# Pairing with a Strand, Packing on a Helix: A Study of One Binder Interface

The target is a condensation domain-containing protein from the Bacillus subtilis group. The site poses a mixed problem. One part is a strand whose backbone can pair with a strand of the binder. Beside it lies a helix with greasy side chains, and basic residues sit close by. A binder has to satisfy all three at once.

Target sequence: QKRIYVLQQLDEGVAYNMPAVLELEGALDVAKLSAVCKELISRHEPLRTSFVSEADGEPVQRIRTEVPFTLSTETAIEGFIRSFDLSQAPLFRAGLIKVTNEKHVLLVDMHHIISDGVSVQLLIREFTDLYANRQLKPLRIQYKDYAVWQQQFKKGDSYQKQETY

Starting binder sequence: MDDDDDDGLRIKVYFVINVDGKPFLVEMELLINNEEVEIVAYDEDGRRYVYRFDDKDLDDALEKFLRELFEEFDDDDDRRR

Structure prediction before any mutation:
């Protein structure tokens, strides 16, 4: 997290954005889609986390209870991918393009500092479950708990050298 | 085709993941009703890799996919080349 925070401050671009595109075929309930996105944000602390600099230059996580979110209306993919201000949660965006009454494109973007490849896949699965009115599985580890666990694991120096590339 | 299974919504997902600095475009079709999950990855040269899983649970299929992709393209394990 600290390395990505520093690199983002130097770059200020979109190199650390993790976009996804979902083609949705069928009759879409847009209000339900919006509610699902809000429920995912409520459920997952990373989607409510921002990063601010302390006086010593060390980034500190700020996990908010609630964050502003709106499912935007888009007409094209162009312009949807744009830089994130890491101090302003959520570091997540969603926009919807209507192609026909039976086809939509959902654009999703989030900053790498709050996710890994597993987090994107988990959100996709939970989105489909929530939209289908299925019950979600209990969360095993939230993002903040993973960071603490990873810190303890990395205290084994030889292991860190083996995983560096 | 009759694809009104329970939710009336079919989803095809496109996203990029990186394995050891190499980007892969992932195309995933969500067939929620238990038959099989097909996930396709494309490397930066356009080479196509198809992964099929006989899993009812999308989460399990995604986990297996990620494990197999990282195992195949993580240089630490394939140094023998």
């Amino acid at each position: 997290q600290k390395r990505i925070y520093v690199l983002q401050q130097l770059d200020e671009g979109v190199a650390y954005n993790m976009p996804a595109v979902l083609e949705l075929e069928g009759a879409l309930d847009v209000a339900k889609l919006s509610a699902v996105c809000k429920e995912l944000i409520s459920r997952h602390e990373p989607l409510r986390t921002s990063f601010v600099s302390e006086a010593d230059g060390e980034p500190v996580q700020r996990i908010r209870t609630e964050v502003p979110f709106t499912l935007s209306t888009e007409t094209a993919i162009e312009g949807f991918i744009r830089s994130f201000d890491l101090s302003q949660a959520p570091l997540f965006r969603a926009g919807l393009i209507k192609v026909t009454n039976e086809k939509h494109v959902l654009l999703v973007d989030m900053h790498h500092i709050i996710s890994d490849g597993v987090s994107v896949q988990l959100l996709i699965r939970e989105f489909t479950d929530l939209y289908a009115n299925r019950q979600l599985k209990p969360l095993r580890i939230q993002y903040k708990d993973y960071a603490v666990w990873q810190q303890q694991f990395k205290k084994g120096d030889s292991y860190q050298k083996q995983e560096t590339y | 085709m009759d694809d009104d299974d329970d939710d009336g919504l079919r989803i095809k997902v496109y996203f990029v993941i990186n394995v050891d600095g190499k980007p892969f475009l992932v195309e995933m079709e969500l067939l929620i009703n238990n038959e099989e999950v097909e996930i396709v990855a494309y490397d930066e040269d356009g080479r196509r890799y198809v992964y099929r899983f006989d899993d009812k649970d999308l989460d399990d299929a995604l986990e297996k996919f990620l494990r197999e992709l990282f195992e195949e393209f993580d240089d630490d394990d394939d140094r023998r080349r």

The starting binder, an 81-residue miniprotein, lays its strand 1 (Arg10 to Phe15) along target residues Ala20 to Glu25. Its Leu9, Ile11, Val13 and Phe15 pack on greasy parts of the target. At the start of its helix 2, Asp57, Leu58 and Asp59 face target Arg125 and Lys137.

Every structure and every effect on binding described here is a model's computed estimate, plausible perhaps, but never tested at the bench.

Each step makes its substitutions in the parent, the best binder so far. A variant becomes the new parent only if it is predicted to bind better. Substitutions are always in the binder.

## Step 1: L9Y + R10N + Y14E + L58F

Leu9, in the loop before strand 1, packs on target Leu24, Gly26, Leu28 and Tyr131. Arg10 pairs backbone to backbone with target Glu25. Tyr14 does the same with target Val21 and also packs on Val21 and Glu23. Leu58, on helix 2, packs on target Arg125. Estimate whether L9Y + R10N + Y14E + L58F improves, impairs, or maintains binding.

Result: Likely impairs, and by a large predicted margin. The parent stays. The model finds no dependable placement for the variant, so no new contacts can be read. Y14E may contribute, since it sets a negative charge near target Glu23, but four changes came together.

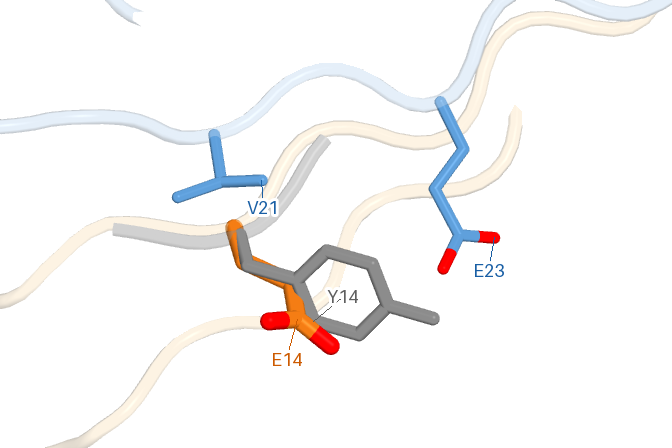
Close-up of Y14E laid onto the earlier design's pose, with the old side chain in gray, the new one in orange and target Val21 and Glu23 in blue. Dashes in these pictures mark polar contacts in a single prediction; some don't hold up in repeat predictions, and the text doesn't count them.

## Step 2: D6E + D7V + L9W + F15I

Asp6 and Asp7, in helix 1, have no steady contact with the target. Leu9 packs as before. Phe15, on strand 1, packs on target Ala20, Gln121 and Ile124. Would D6E + D7V + L9W + F15I be a gain or a loss for binding to the target?

Result: A loss, predicted to be large, so the parent is unchanged. Again the variant has no trustworthy pose. Both contact residues changed, and F15I gives up an aromatic ring, which may matter here. The set does not show which substitution is to blame.

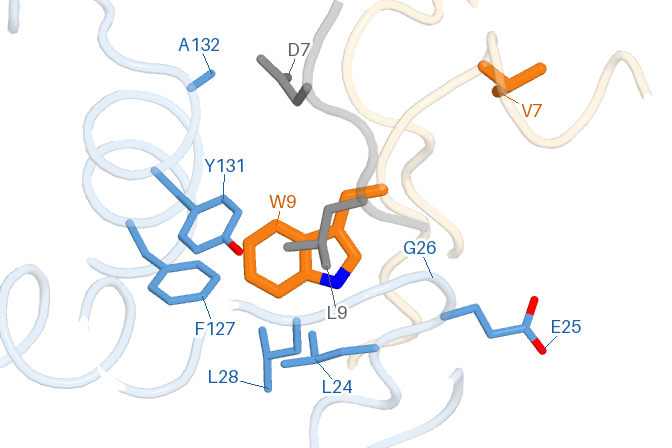
Close-up of L9W and D7V with target Leu24, Glu25, Gly26, Leu28, Phe127, Tyr131 and Ala132.

## Step 3: F15S + L30A

Phe15 fills the same spot against target Ala20, Gln121 and Ile124. Leu30, on strand 2, only grazes target Ile124 and Thr128. Can you please tell me, is the F15S + L30A variant better, worse, or the same as the parent for binding the target?

Result: Worse, by a wide predicted margin. The parent is kept. The model cannot settle on a bound arrangement. F15S is the likelier cause, because it swaps a large greasy ring for a small polar group while Leu30 had little contact to lose.

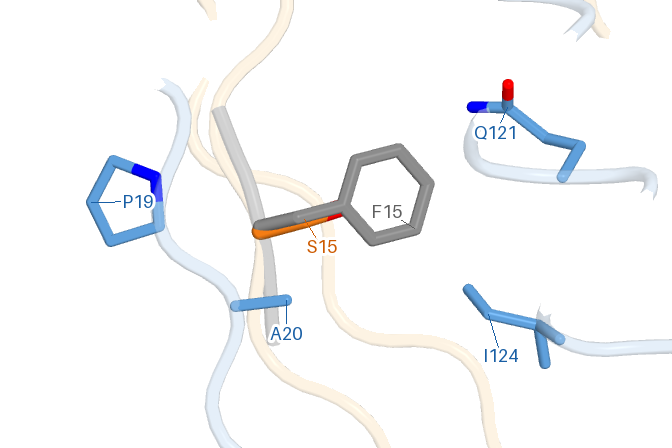
Close-up of F15S laid onto the earlier design's pose, with target Pro19, Ala20, Gln121 and Ile124.

## Step 4: Y14L + D20E

Tyr14 pairs with target Val21 through its backbone and packs on Val21 and Glu23. Asp20, in the loop after strand 1, has no steady target contact. True or false: Y14L + D20E makes the binder a weaker binder of the target.

Result: True, it is predicted to become weaker, though the drop is less severe than in the earlier steps. The parent remains. Leu14 keeps the backbone bond to target Val21 but loses the side-chain packing, while Lys12 now packs on target Glu23. Leucine lacks tyrosine's ring, which probably explains the lost packing.

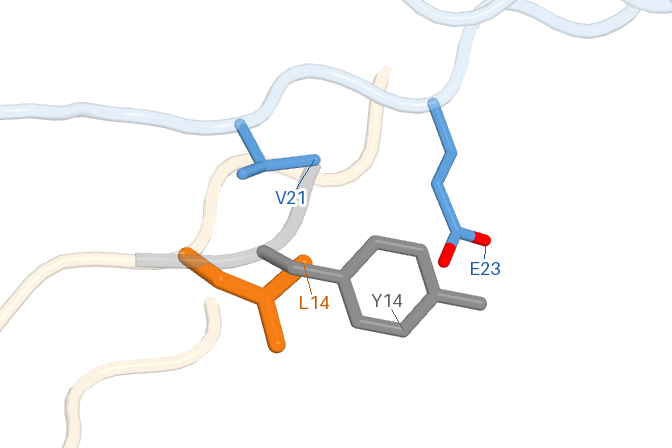
Close-up of Y14L with target Val21 and Glu23.

## Step 5: L9A + K12A + Y14P + V16T

Leu9 and Tyr14 hold their usual contacts. Lys12 pairs backbone to backbone with target Glu23, and Val16, further along strand 1, just brushes target Pro19. Is the L9A + K12A + Y14P + V16T variant worse at binding the target than the parent?

Result: Yes, it is predicted to be far worse, and the parent carries on. No bound pose can be relied on. Proline suits a paired strand poorly, so Y14P is a reasonable suspect, but L9A also trims a greasy contact and the two are not separated.

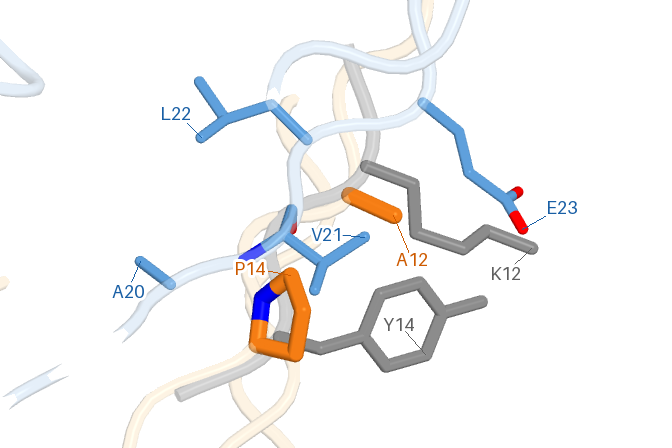
Close-up of Y14P and K12A laid onto the earlier design's pose, with target Ala20, Val21, Leu22 and Glu23.

## Step 6: V13A + E35L

Val13, on strand 1, packs on target Leu22 and Ile124. Glu35, in a loop, has no steady target contact. Would one anticipate the V13A + E35L variant to bind the target less well than the parent?

Result: No; the variant is predicted to bind better. Both substitutions are carried forward, so the parent now has Ala13 and Leu35. Ala13 still packs on target Leu22 but no longer on Ile124, Leu35 touches nothing steadily, and the whole pose shifts. The contacts do not explain the gain. Perhaps the smaller side chain lets the binder settle differently.

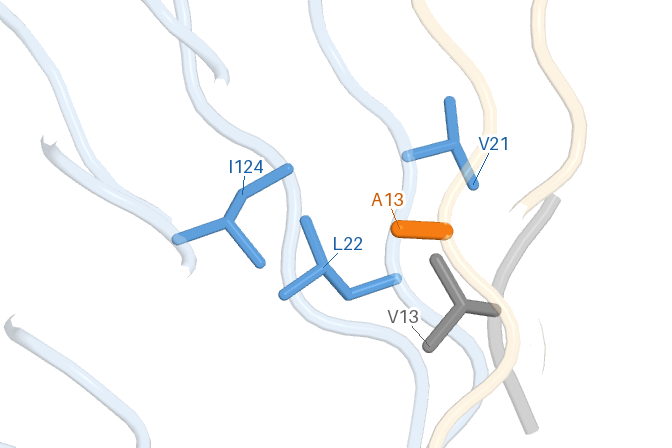
Close-up of V13A with target Val21, Leu22 and Ile124.

## Step 7: R10Y + L30T

Arg10 pairs with target Glu25 through its backbone. Leu30 only skims target Thr128. Estimate whether R10Y + L30T improves, impairs, or maintains binding.

Result: Likely maintains, by prediction, so the parent is not replaced. Tyr10 keeps the backbone bond and adds packing on target Glu25. Thr30 has no steady contact, but after a shift in pose Leu58 packs on target Thr128. The small gains and losses may cancel.

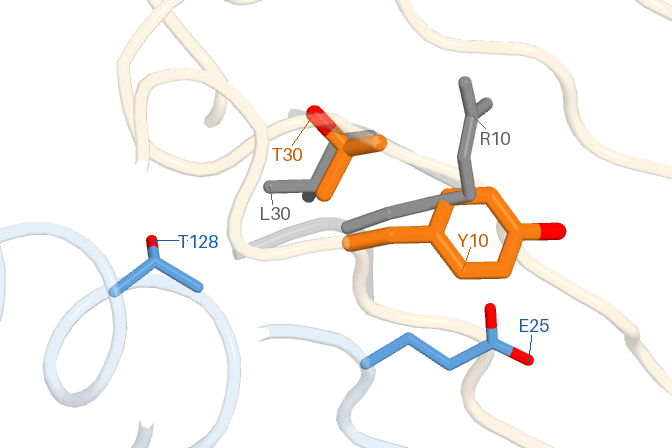
Close-up of R10Y and L30T with target Glu25 and Thr128.

## Step 8: M1A + N33D + F70M + E71S

Met1, at the chain's start, and Phe70 and Glu71, on helix 2, have no steady target contact. Asn33, in a loop, lightly touches target Ala132 and Arg134. Would M1A + N33D + F70M + E71S be a gain or a loss for binding to the target?

Result: Neither one, by prediction, and the parent stands. Asp33 has the same faint touch as Asn33, and the other three remain without contact. Changes with so little contact at stake would be expected to matter little.

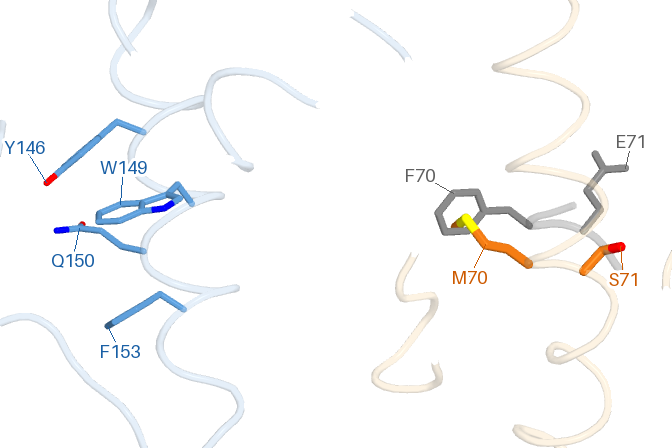
Close-up of F70M and E71S with target Tyr146, Trp149, Gln150 and Phe153.

## Step 9: R10Y + I32T

Arg10 makes its backbone bond to target Glu25. Ile32, in a loop, packs on target Thr128 and Tyr131, and its backbone hydrogen-bonds to target Arg134. Can you please tell me, is the R10Y + I32T variant better, worse, or the same as the parent for binding the target?

Result: The same, or close to it, by prediction. The parent stays. Thr32 keeps the packing on target Thr128 and the backbone bond to Arg134 but loses Tyr131, as expected of a smaller, more polar side chain. Tyr10 gains packing on target Glu25, which may compensate.

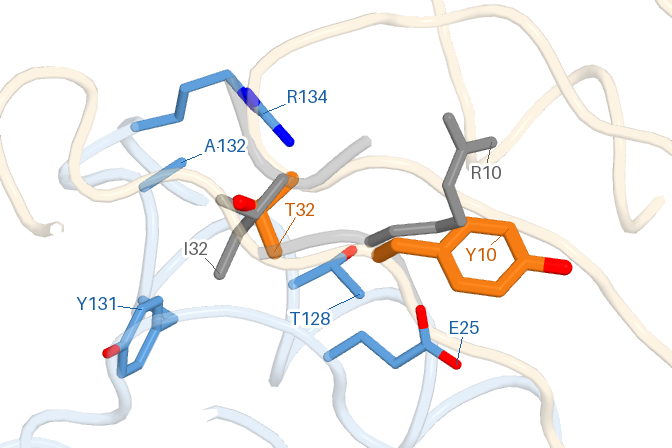
Close-up of I32T and R10Y with target Glu25, Thr128, Tyr131, Ala132 and Arg134.

## Step 10: R10F + K12N + D20Y + L62F

Arg10 and Lys12 pair through their backbones with target Glu25 and Glu23. Asp20 is free of steady contact. Leu62, on helix 2, lightly touches target Gln121 and Arg125. True or false: R10F + K12N + D20Y + L62F makes the binder a weaker binder of the target.

Result: False; its predicted binding barely shifts, and the parent is retained. Both backbone bonds survive, Phe10 packs on target Glu25, and Phe62 packs on target Gln121. Tyr20 still has no steady contact. The backbone pairing seems to count for more here than the positive charges of Arg10 and Lys12.

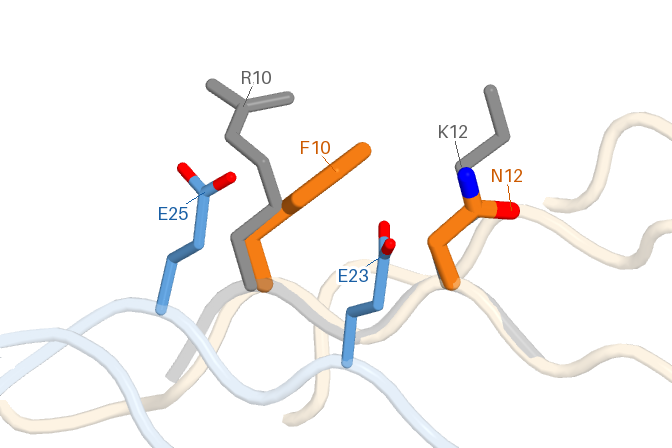
Close-up of R10F and K12N with target Glu23 and Glu25.

## Step 11: R10M + A13I + L62A + D77E

Arg10 pairs with target Glu25, Ala13 packs on target Leu22, and Leu62 lightly touches target Gln121 and Arg125. Asp77, late in helix 2, has no steady contact. Is the R10M + A13I + L62A + D77E variant worse at binding the target than the parent?

Result: Yes, it is predicted to be worse, so nothing is carried forward. Yet the contacts look no poorer: Met10 packs on target Glu25, Ile13 reaches Leu22 and Ile124, Ala62 packs on Gln121, and Leu58 gains Ile124 as the pose shifts. The contacts do not account for the loss, and no single substitution can be blamed.

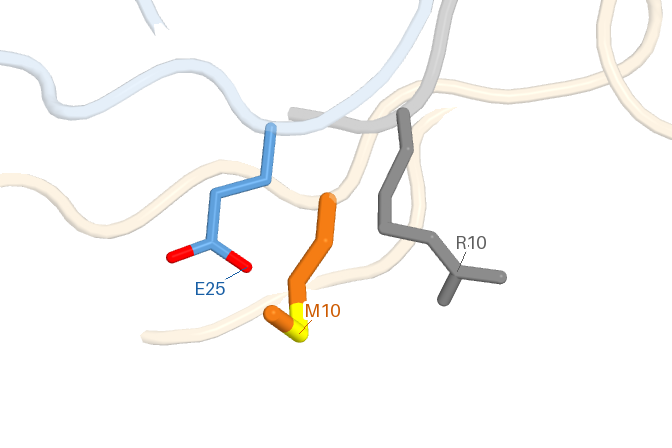
Close-up of R10M with target Glu25.

## Step 12: I11F + Y14F + D59N + F70L

Ile11, on strand 1, packs on target Leu22 and Leu24. Tyr14 pairs with target Val21 and packs on Val21 and Glu23. Asp59, on helix 2, packs on target Arg125 and forms salt bridges with Arg125 and Lys137. Phe70 has no steady contact. Would one anticipate the I11F + Y14F + D59N + F70L variant to bind the target less well than the parent?

Result: Yes, the variant is predicted to bind much less well, and the parent is kept. The model offers no pose it can stand behind. D59N removes the negative charge that faced two basic target residues, a plausible part of the loss, though three contact residues changed together.

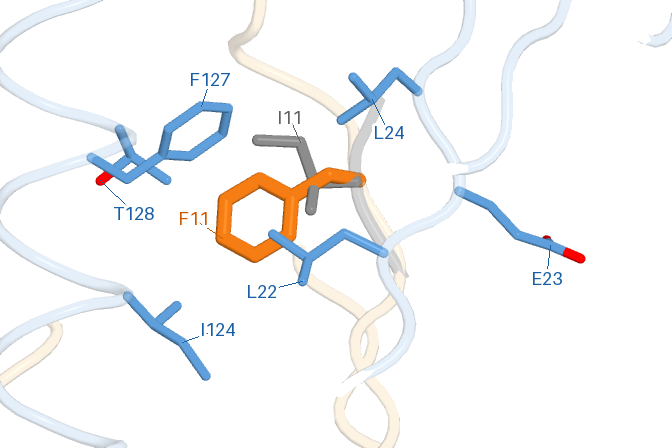
Close-up of I11F with target Leu22, Glu23, Leu24, Ile124, Phe127 and Thr128.

## Step 13: L9Y + R67I

Leu9 packs on target Gly26, Leu28 and Tyr131. Arg67, on helix 2, has no steady target contact. Estimate whether L9Y + R67I improves, impairs, or maintains binding.

Result: Likely impairs, by a large predicted margin. The parent does not change. The bound arrangement is too uncertain to read. Since only Leu9 had contacts to lose, L9Y is the likelier culprit: tyrosine is bulkier and more polar than leucine, and may not fit this greasy spot.

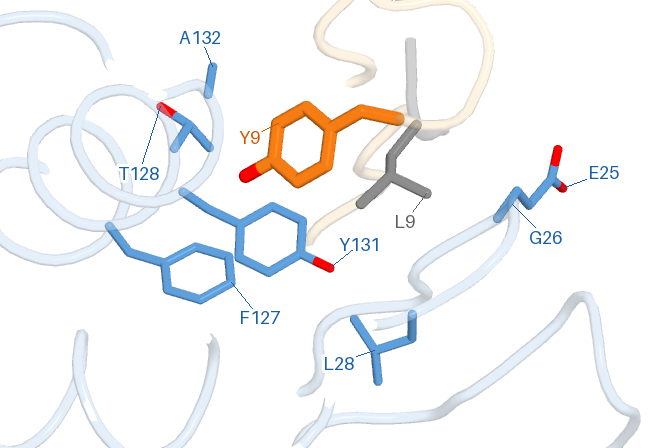
Close-up of L9Y with target Glu25, Gly26, Leu28, Phe127, Thr128, Tyr131 and Ala132.

## Step 14: F15Y + K22F + R67Y + R79D

Phe15 packs on target Ala20, Val120, Gln121 and Ile124. Lys22, on strand 2, Arg67, on helix 2, and Arg79, in the tail, have no steady target contact. Would F15Y + K22F + R67Y + R79D be a gain or a loss for binding to the target?

Result: A gain, by prediction. All four substitutions are carried forward into the new parent. Tyr15 keeps every packing contact of Phe15 and adds a hydrogen bond to target Gln121, while the other three still touch nothing steadily and the pose shifts. The added bond may help, but F15Y was not tried alone.

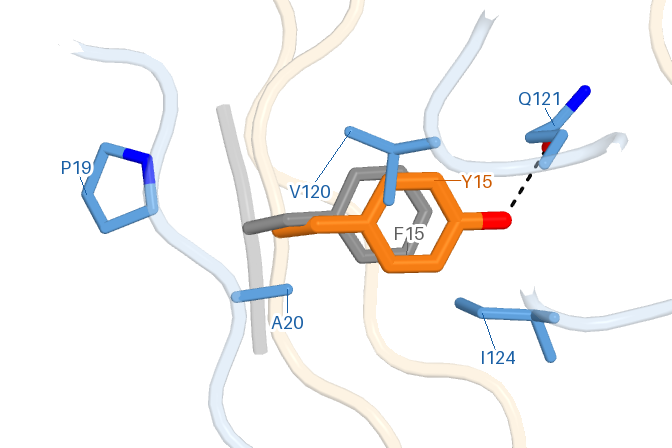
Close-up of F15Y with target Pro19, Ala20, Val120, Gln121 and Ile124.

## Step 15: I11R + D20M + L30H + L66P

Ile11 packs on target Leu22, Leu24 and Phe127. Asp20 has no steady contact, Leu30 grazes target Thr128, and Leu66, on helix 2, grazes target Gln121. Can you please tell me, is the I11R + D20M + L30H + L66P variant better, worse, or the same as the parent for binding the target?

Result: Worse, and predicted to be far worse, so the parent holds. No reliable pose emerges. I11R puts a charge against a greasy patch, which probably hurts, but L66P, a proline within a helix, is a second suspect.

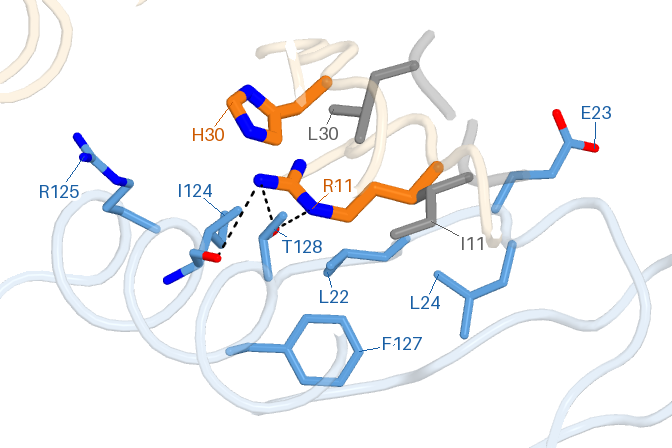
Close-up of I11R and L30H with target Leu22, Glu23, Leu24, Ile124, Arg125, Phe127 and Thr128.

## Step 16: D57A + L58I

Asp57, just before helix 2, forms a salt bridge with target Lys137. Leu58 packs on target Arg125. True or false: D57A + L58I makes the binder a weaker binder of the target.

Result: True, it is predicted to become much weaker. The parent stays. Ile58 still packs on target Arg125, but Ala57 has no steady contact. Tyr15 loses its hydrogen bond to target Gln121 and Asp59 its packing on Arg125, while Leu30 gains packing on Thr128. Losing the negative charge opposite Lys137 is a likely contributor.

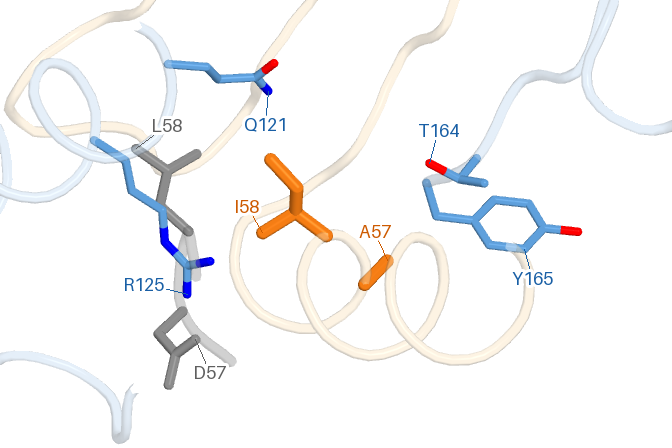
Close-up of L58I and D57A, the old binder laid onto the new pose, with target Gln121, Arg125, Thr164 and Tyr165.

## Step 17: R10Y + Y15F + D20N + E63R

In this parent, Arg10 adds packing and a salt bridge with target Glu25 to its backbone bond. Tyr15 packs on target Ala20, Val120, Gln121 and Ile124 and hydrogen-bonds to Gln121. Asp20, in its loop, and Glu63, on helix 2, have no steady contact. Is the R10Y + Y15F + D20N + E63R variant worse at binding the target than the parent?

Result: Yes, it is predicted to be worse, and the parent is unchanged. Tyr10 keeps the backbone bond and packing but not the salt bridge. Phe15 keeps the packing but not the hydrogen bond. Asp59 loses its salt bridge with target Lys137 as the pose shifts. Fewer polar and charged links may explain the drop, without singling one out.

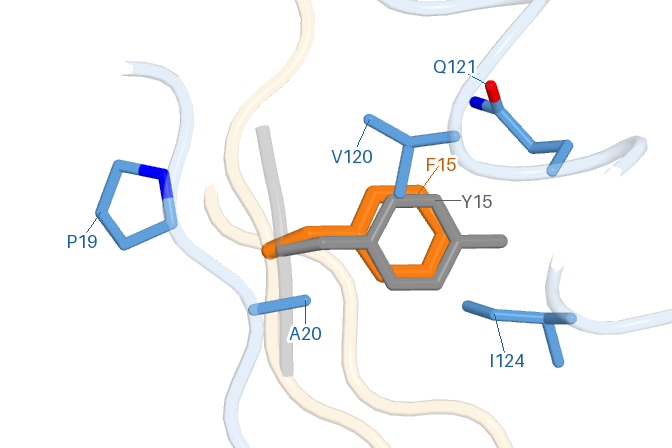
Close-up of Y15F with target Pro19, Ala20, Val120, Gln121 and Ile124.

## Step 18: V19T + D20E + D60Q + E63D

Val19, at the end of strand 1, Asp20, in the loop that follows, and Asp60 and Glu63, on helix 2, all lack steady target contact. Would one anticipate the V19T + D20E + D60Q + E63D variant to bind the target less well than the parent?

Result: Yes, the variant is predicted to bind less well, and the parent stays. Glu20 lightly touches target Lys161 and Gln162, the other three still make no steady contact, and the pose shifts. The contacts give no clear reason for the loss.

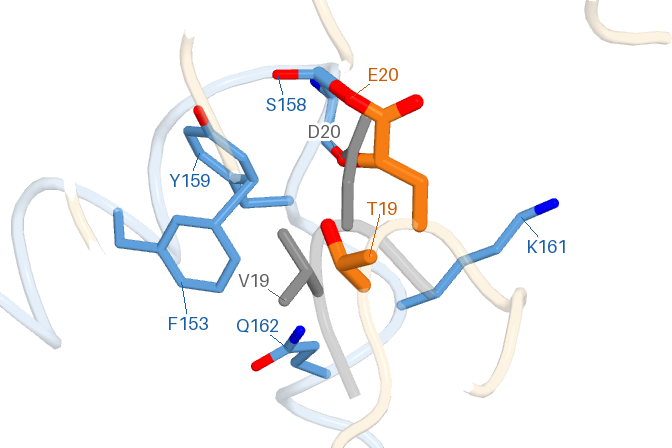
Close-up of D20E and V19T, the old binder laid onto the new pose, with target Phe153, Ser158, Tyr159, Lys161 and Gln162.

## The Final Binder

The overall best is the parent formed at step 14. It carries V13A, E35L, F15Y, K22F, R67Y and R79D, and is predicted to bind far better than the starting binder.

Final binder sequence: MDDDDDDGLRIKAYYVINVDGFPFLVEMELLINNLEVEIVAYDEDGRRYVYRFDDKDLDDALEKFLYELFEEFDDDDDDRR

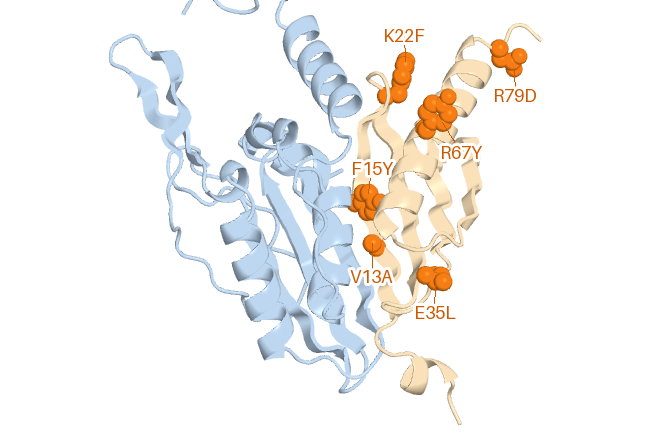
The whole final complex, with the target in pale blue, the binder in pale orange and the side chains that differ from the start as orange spheres.

## What This Target Wants from a Binder

The predictions favor a strand that pairs with target Val21, Glu23 and Glu25 through the backbones of Tyr14, Lys12 and Arg10. Position 10 tolerates tyrosine or phenylalanine in some sets, and position 12 accepts asparagine in one. At 14, tyrosine is favored: every set that replaced it was predicted to be worse, including one that kept the backbone bond.

Between these pairing residues, the side chains should suit a greasy surface. Leucine is favored at 9 and isoleucine at 11, since all sets changing them fell far behind in the predictions, though always alongside other changes. Position 13 may prefer something small. Position 15 wants a large aromatic, with tyrosine favored for its added hydrogen bond to target Gln121; isoleucine and serine there came with large predicted losses.

At the start of helix 2, negative charge suits target Arg125 and Lys137, so Asp57 and Asp59 are worth keeping, though neither was tested alone. Leu58 and Leu62 add packing nearby.

The predictions advise against charge in the greasy patch, proline in the paired strand and loss of the acids facing Lys137. They also counsel caution away from the interface: some changes there appear harmless, yet others come with predicted losses that contacts cannot explain.